# Refining a nanobody against a YbjN domain-containing protein

Target, a YbjN domain-containing protein from Actinomycetes: MGAVPHLLHVPREEEQQVFSVRTFYDRPHGIDEKPRLLEAIDDWNRRTLWPKVYSHTNDDGTVRLIGEAQMLIGTGVSLEHFVSSTVSWVRASIEFDRWLVEQLGLEADIDSDGDDKPGDDEA

Starting nanobody, numbered sequentially along the chain: QVQLVESGGGSVQPGESLRLSCQASGRTFSLYDMAWYRQAPGKQRELVARIYVPGNILYGDSAWGRFTISRDNTRNTVYLQMTSLNVEDTAVYYCNGIGLKDLLSLALEEYWGRGTQVTVSS

Modelled complex:
């Protein structure tokens, strides 16, 4: 699965600071698949706290899914809890993709060649 | 020595309930994702339920609506409450824990229990 974590939005001067991880799922979907996708992610979102999954339709008409998890950190969290929770988010985000493939009978991720790894978007 | 020890398995009739427990020893698993897996004869091991560190839960399709996973970090214990059991729930149930070995390396470590048998028959 070609999920790649992207830039975290750094906290602002607000009283509550939020740490976010966003996963962009690489599997493209045709616009005709969107109703089925929306139904599946609604089922997921109803049953789990994170990742929150939503769709985005690109300019070329393809639909991609985005997963998001957030933590309020303005009051402070221990480093151990912060890191362990973030790892849990990544694992759940991977599990979402496996679940989606099974629910919709999708093909294997076409973005998984040996040289394209998570984190390649850091350029 | 780190061990996960399951208990609460047994034989029950269809429609009955059973509560499994998994006691961790030798290490506190409050910062581990904990899970129950099961393996029926002739089948692949499958996820029943996972409870993540911040408290999120994922249920496998066979468990949704019937089973509840919970954890008590003060007792270092994970539970699986199973209701409306049927013959297809007959399996060995395994406790699983995954967490960080080391914060600097971000390496994960994984532990499995030896399993507890659940048999549902009329």
């Amino acid at each position: 699965m070609g999920a790649v974590p992207h830039l975290l939005h750094v906290p602002r001067e607000e009283e509550q600071q939020v740490f976010s991880v966003r996963t962009f799922y690489d599997r493209p979907h045709g616009i005709d698949e969107k109703p089925r996708l929306l139904e599946a992610i609604d089922d997921w979102n109803r049953r789990t706290l994170w990742p929150k999954v939503y769709s985005h339709t690109n300019d070329d008409g393809t639909v991609r899914l985005i997963g998001e998890a957030q933590m309020l950190i303005g009051t402070g969290v221990s480093l151990e809890h912060f890191v362990s929770s973030t790892v849990s988010w990544v694992r759940a985000s991977i599990e979402f993709d496996r679940w989606l493939v099974e629910q919709l009978g999708l093909e294997a991720d076409i973005d998984s060649d040996g040289d394209d790894k998570p984190g390649d978007d850091e350029a | 020595q780190v061990q996960l020890v399951e208990s609460g398995g047994g034989s029950v009739q269809p429609g009955e309930s059973l509560r499994l427990s998994c006691q961790a020893s030798g290490r506190t698993f409050s910062l581990y994702d904990m899970a129950w897996y099961r393996q029926a004869p002739g089948k692949q091991r499958e996820l029943v339920a996972r409870i993540y560190v911040p408290g999120n839960i994922l249920y496998g399709d066979s468990a949704w609506g019937r089973f509840t996973i919970s954890r008590d970090n003060t007792r270092n214990t994970v539970y699986l409450q199973m209701t409306s059991l049927n013959v297809e729930d007959t399996a060995v149930y395994y406790c699983n824990g995954i967490g960080l070995k080391d914060l600097l390396s971000l390496a994960l470590e994984e532990y499995w229990g030896r399993g507890t048998q659940v048999t549902v028959s009329s």

Every structure and outcome here is a computed prediction, and none rests on measurement.

## The target's E80 to R91 stretch

Carrying T28N+V53I+L108Q, the binder is predicted to attach more firmly than the starting design, and becomes the incumbent, the best design so far. In CDR1, N28 hydrogen-bonds to target E80, where threonine had no steady contact. In CDR2, the longer I53 packs on target S88 as well as S84. In CDR3, Q108 replaces a glancing leucine with a hydrogen bond to target R91. Binder R50 no longer crowds the like-charged R91, although binder Y52 and P54 lose their packing on target S88 and S85, respectively. Any of the three substitutions could contribute.

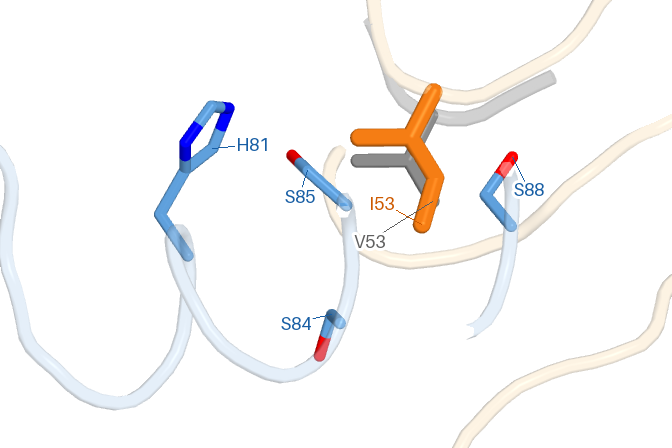
V53I beside target S84, S85 and S88, with the old side chain gray, the new one orange and target residues blue. The close-ups each come from a single predicted structure, whose polar contacts are dashed; the description keeps to bonds found in a majority of the models.

Y59A+I98V may render the binder less potent at binding, by prediction, and the incumbent stays. Binder position 59 goes from no steady contact to brushing target R47, while V98 packs on target R91 as isoleucine did. The contacts do not explain the decline.

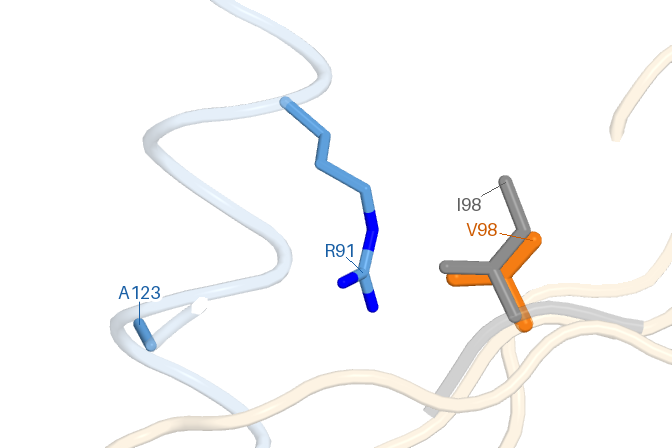
I98V with target R91 and A123.

With G99E+L100V+L103W, the computed interaction is far weaker than the incumbent's, and the variant is dropped. It cannot be placed reliably, so only the old contacts guide us. Binder G99 grazed target R91, L100 packed on V83, S84 and V87, and L103 on L79, E80 and V83. Leucines suit this largely nonpolar patch. Shortening one and enlarging the other may spoil the fit, as may adding a charge in place of glycine.

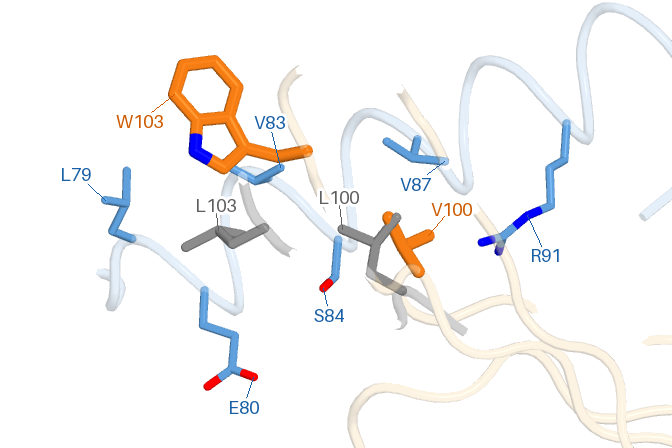
L103W and L100V laid onto the earlier pose, near target L79, E80, V83 and V87.

## Around target W50, H81 and W44

The P54G+A107E+E109D mutant is classed as strongly affinity-enhancing in the predictions and becomes the incumbent. Binder P54 packed on target W50, which glycine only brushes, and CDR3 positions 107 and 109 have no steady contact before or after. Contacts therefore cannot account for the gain. Glycine might let CDR2 settle more comfortably, but this step does not isolate it.

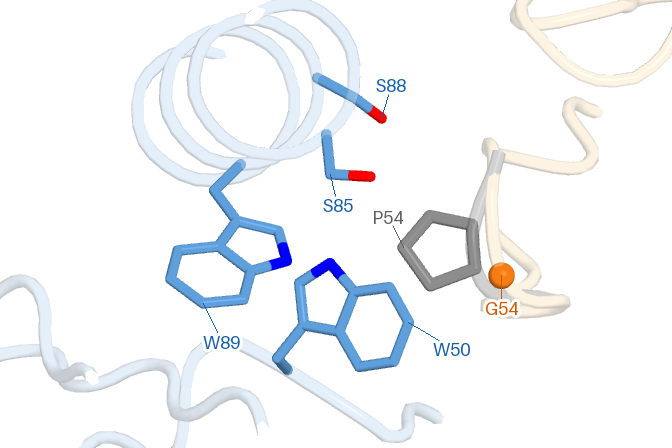
P54G with target W50, S85, S88 and W89.

Once L31F+L58I is made, the binder is expected to grip more tightly, and this design takes over as incumbent. Binder F31 keeps leucine's target partners E80, H81 and S84, and I58 keeps W44 and E95. With the same partners, the benefit may come from shape, such as a flat ring covering more of the helix. The gain comes despite losing the hydrogen bond from binder N28 to target E80, so that bond looks dispensable.

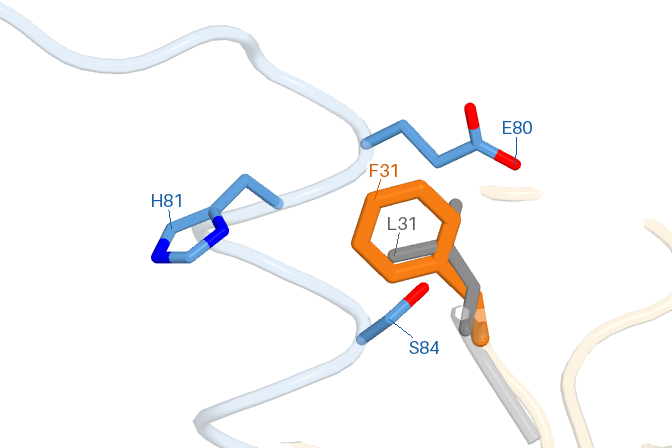
L31F against target E80, H81 and S84.

## CDR1 and CDR3 along the helix

For the F31L+D33S+L100E variant, predicted affinity falls steeply, and the incumbent is kept. No dependable pose emerges. Binder D33 had a salt bridge to target R91 and both hydrogen-bonded to and packed on S88; serine cannot supply that charge. Glutamate at 100 brings a charge where leucine met target V83 and V87. Since earlier incumbents accommodated L31, the other two substitutions are the likelier causes.

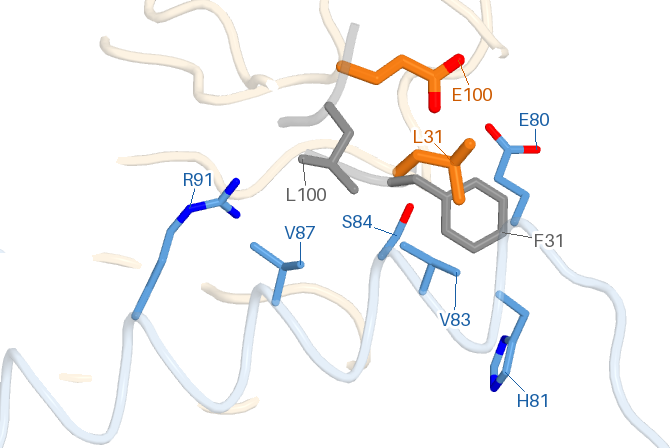
L100E and F31L laid onto the earlier pose, near target E80, H81, V83, S84 and V87.

Carrying F31Q+L106F, the binder is modelled as attaching far less firmly and is set aside. Binder Q31 still packs on target E80 and hydrogen-bonds to S84, but loses the ring's contact with H81. Binder L106 grazed target V83 and V87, whereas F106 has no steady partner. Binder Y52 gains packing on target W50. The new contacts seem a poor exchange for the lost nonpolar ones.

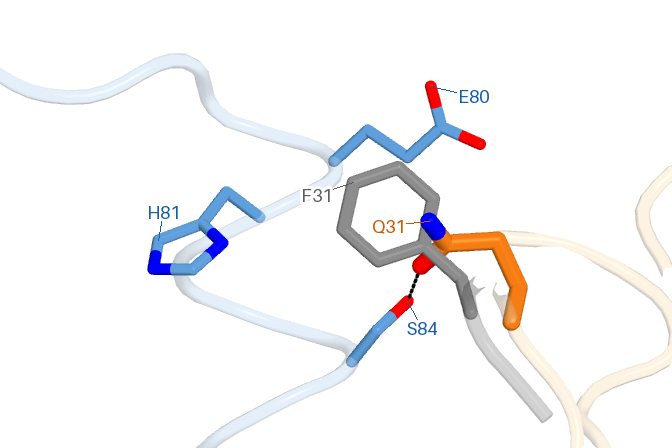
F31Q beside target E80, H81 and S84.

## CDR2 between target S84 and E95

F31I+Y52G+I53F is predicted to leave the binder far less potent at binding, so the incumbent stands. The variant has no trustworthy placement. Glycine removes the binder ring that rested on target R91 and A92, phenylalanine adds bulk where I53 met target S84 and S88, and isoleucine replaces the ring at 31. A cavity, crowding or both could be responsible.

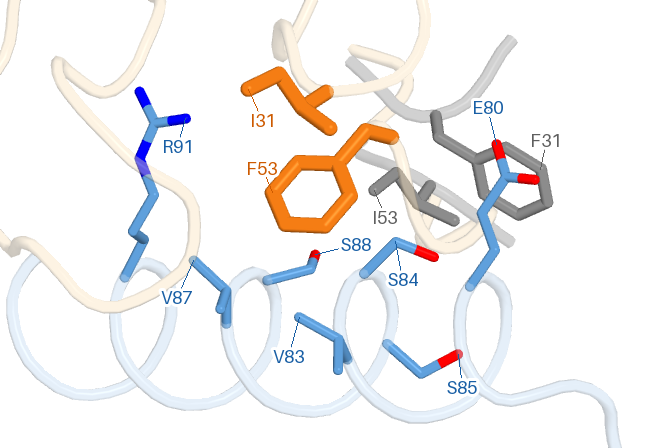
I53F and F31I with target E80, S84, S85 and S88.

With Y52W+I57L+I58V, the modelled interaction is much weaker than the incumbent's, and none of the three is kept. Binder W52 retains target A92 and reaches S88 and E95, but gives up R91. The shorter V58 holds target W44 and loses E95. Binder position 57 still only skims target R47 and T48, while N56 gains packing on T48. Tyrosine against the arginine and isoleucine's extra reach may matter more than these additions.

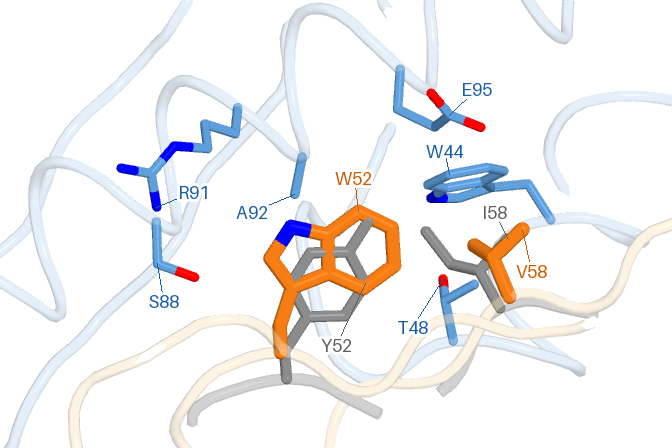
Y52W and I58V among target W44, S88, R91, A92 and E95.

The Y52W+I53M mutant is predicted to be strongly affinity-reducing and is discarded. Its position on the target is uncertain. The substitutions replace binder Y52, which lay on target R91 and A92, and the branched I53, which lay on S84 and S88. Both variants containing W52 fare badly, suggesting the larger ring fits poorly, though flexible methionine could also contribute.

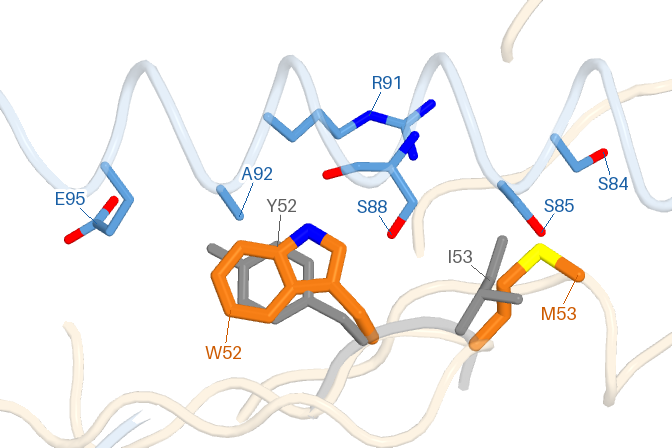
Y52W and I53M laid onto the earlier pose, near target S84, S88, R91 and A92.

## Polar and nonpolar neighbors of target S88 and R91

Once F31S+D33E+L100Q is made, the binder is expected to grip far more loosely, and the incumbent remains. No convincing complex results. Glutamate keeps the charge of binder D33, but its extra length may misalign it with target S88 and R91. The other substitutions put polar groups where binder F31 covered target E80, H81 and S84 and L100 covered V83 and V87, so length alone cannot be blamed.

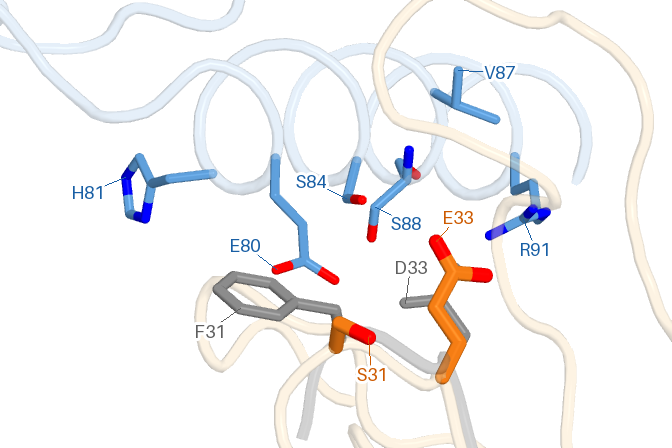
D33E and F31S laid onto the earlier pose, near target E80, H81, S84, S88 and R91.

For F31H+G54Y+I98V, computed affinity drops sharply, and the variant is not retained. Binder H31 hydrogen-bonds to and packs on target E80 but loses H81 and S84. Where glycine skimmed target L49 and W50, Y54 packs on H81 and S85 and hydrogen-bonds to H81. Binder V98 still meets target R91. Binder R50 gains a salt bridge to target E95, while D33 stops packing on S88. The added polar bonds may come at the cost of a snug fit along the helix.

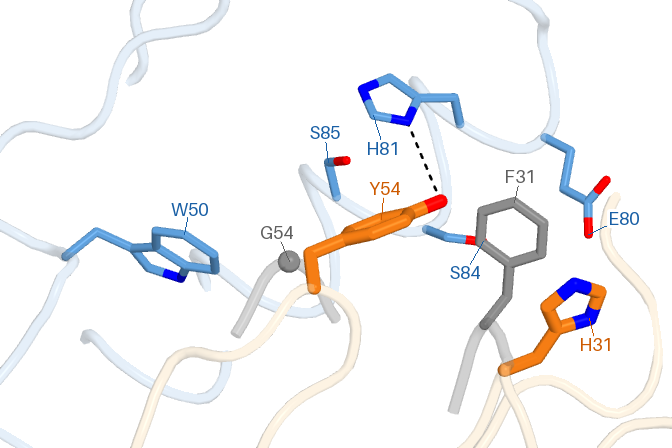
G54Y and F31H with target W50, E80, H81, S84 and S85.

Carrying D33G+N56Q+L106S, the binder is predicted to attach far less firmly, leaving the incumbent in place. Its pose is unresolved. Glycine eliminates binder D33's bonds to target S88 and R91. Binder N56 packed on target L49 and W50 and hydrogen-bonded to their backbone, an arrangement that the longer glutamine may not reproduce. Serine also replaces the leucine that lightly touched target V83 and V87.

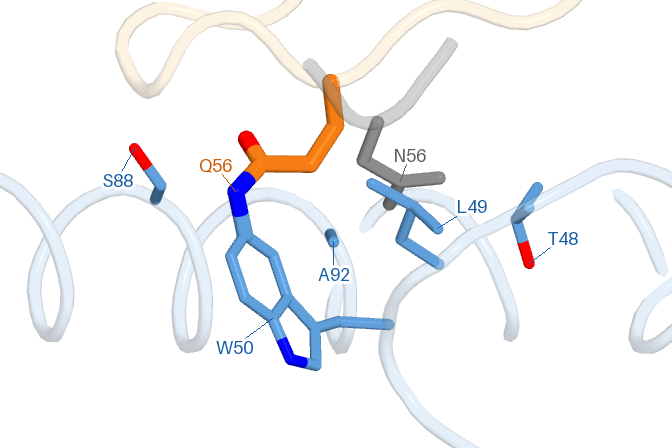
N56Q beside target T48, L49 and W50.

F31N+G54E+I98E may make the binder far less potent at binding, according to the prediction, and is not carried forward. Again there is no reliable pose. Asparagine replaces the binder ring on target E80, H81 and S84, and glutamate adds charge where G54 grazed target L49 and W50. Binder E98 might seem a natural partner for target R91, but isoleucine provided nonpolar packing there, and binder D33 already pairs with that charge.

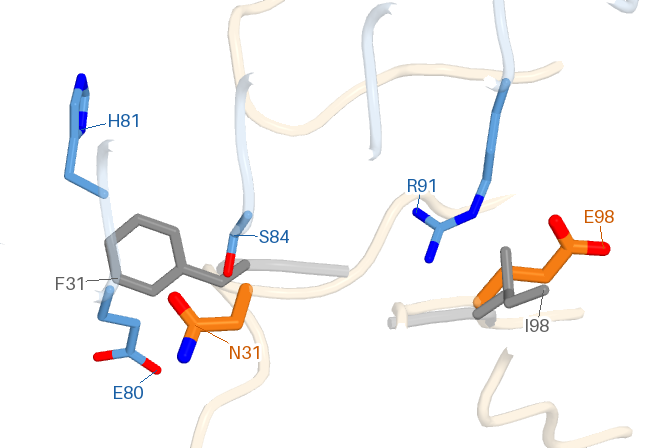
F31N and I98E laid onto the earlier pose, near target E80, H81, S84 and R91.

## The flanking hydrophobic contacts

With F31G+L103I+L106N, the predicted interaction is far weaker than the incumbent's, which is retained. The variant cannot be positioned with confidence. Glycine strips away binder F31's packing, isoleucine changes the branching where L103 met target L79, E80 and V83, and asparagine makes position 106 polar beside target V83 and V87. Losing so much nonpolar cover plausibly hurts, and L103I cannot be judged separately.

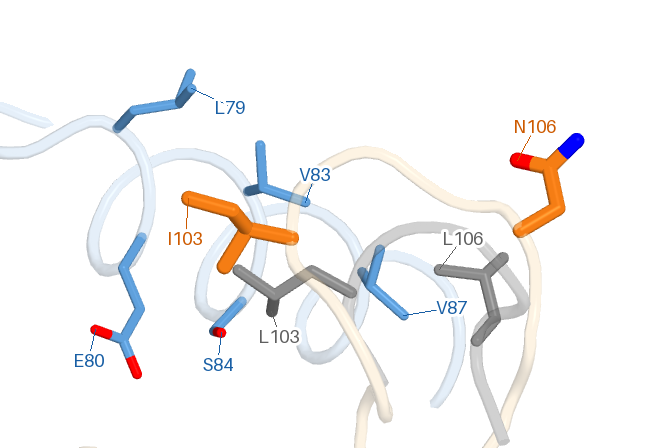
L103I and L106N near target L79, E80, V83 and V87.

The I53Y+I58D+G99I mutant is classed as strongly affinity-reducing by prediction, and the incumbent holds. No credible pose is found. Tyrosine may crowd target S84 and S88, as suspected for phenylalanine. Aspartate at binder position 58 would trade packing on target W44 for a like charge near E95, and isoleucine adds bulk where G99 brushed target R91.

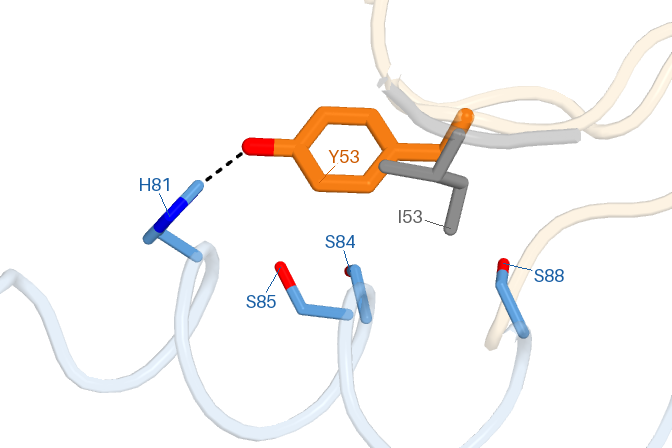
I53Y beside target H81, S84, S85 and S88.

## What this target wants

The best design combines T28N+L31F+V53I+P54G+L58I+A107E+L108Q+E109D. It is predicted to bind far better than the start, with a confidently modelled interface.

Final sequence: QVQLVESGGGSVQPGESLRLSCQASGRNFSFYDMAWYRQAPGKQRELVARIYIGGNIIYGDSAWGRFTISRDNTRNTVYLQMTSLNVEDTAVYYCNGIGLKDLLSLEQDEYWGRGTQVTVSS

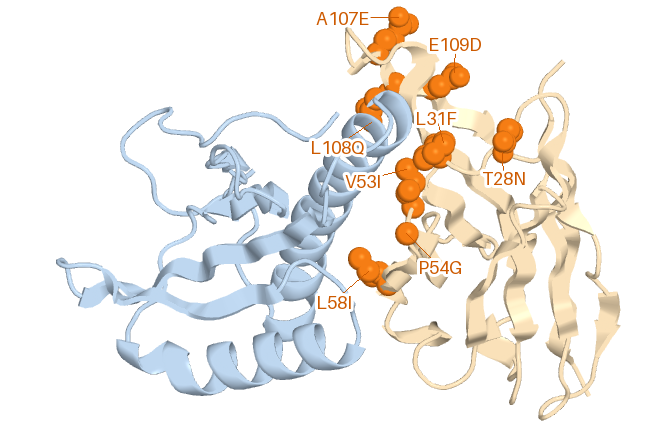
The final complex, with the target pale blue, the binder pale orange and side chains that differ from the start as orange spheres.

The predictions favor nonpolar cover along the target helix: binder F31 over E80, H81 and S84, I53 on S84 and S88, and leucines at 100 and 103 on the patch around V83. Target R91 is a hub, with a salt bridge from binder D33, a hydrogen bond from Q108, and packing from Y52 and I98.

At the edges, the favored design keeps the short amide of binder N56 on the backbone of target L49 and W50, glycine at 54, and I58 against target W44 and E95. In the framework, W64 rests on target R47 and D61 hydrogen-bonds to Q103, despite the nearby like charge of E102.

The predictions disfavor variants with small or polar residues at binder position 31, replacements for D33 or Y52, aromatic bulk at 53, or charges at 58, 98 and 100. Because substitutions always came in groups, these preferences are inferences, but they suggest preserving close packing before adding hydrogen bonds.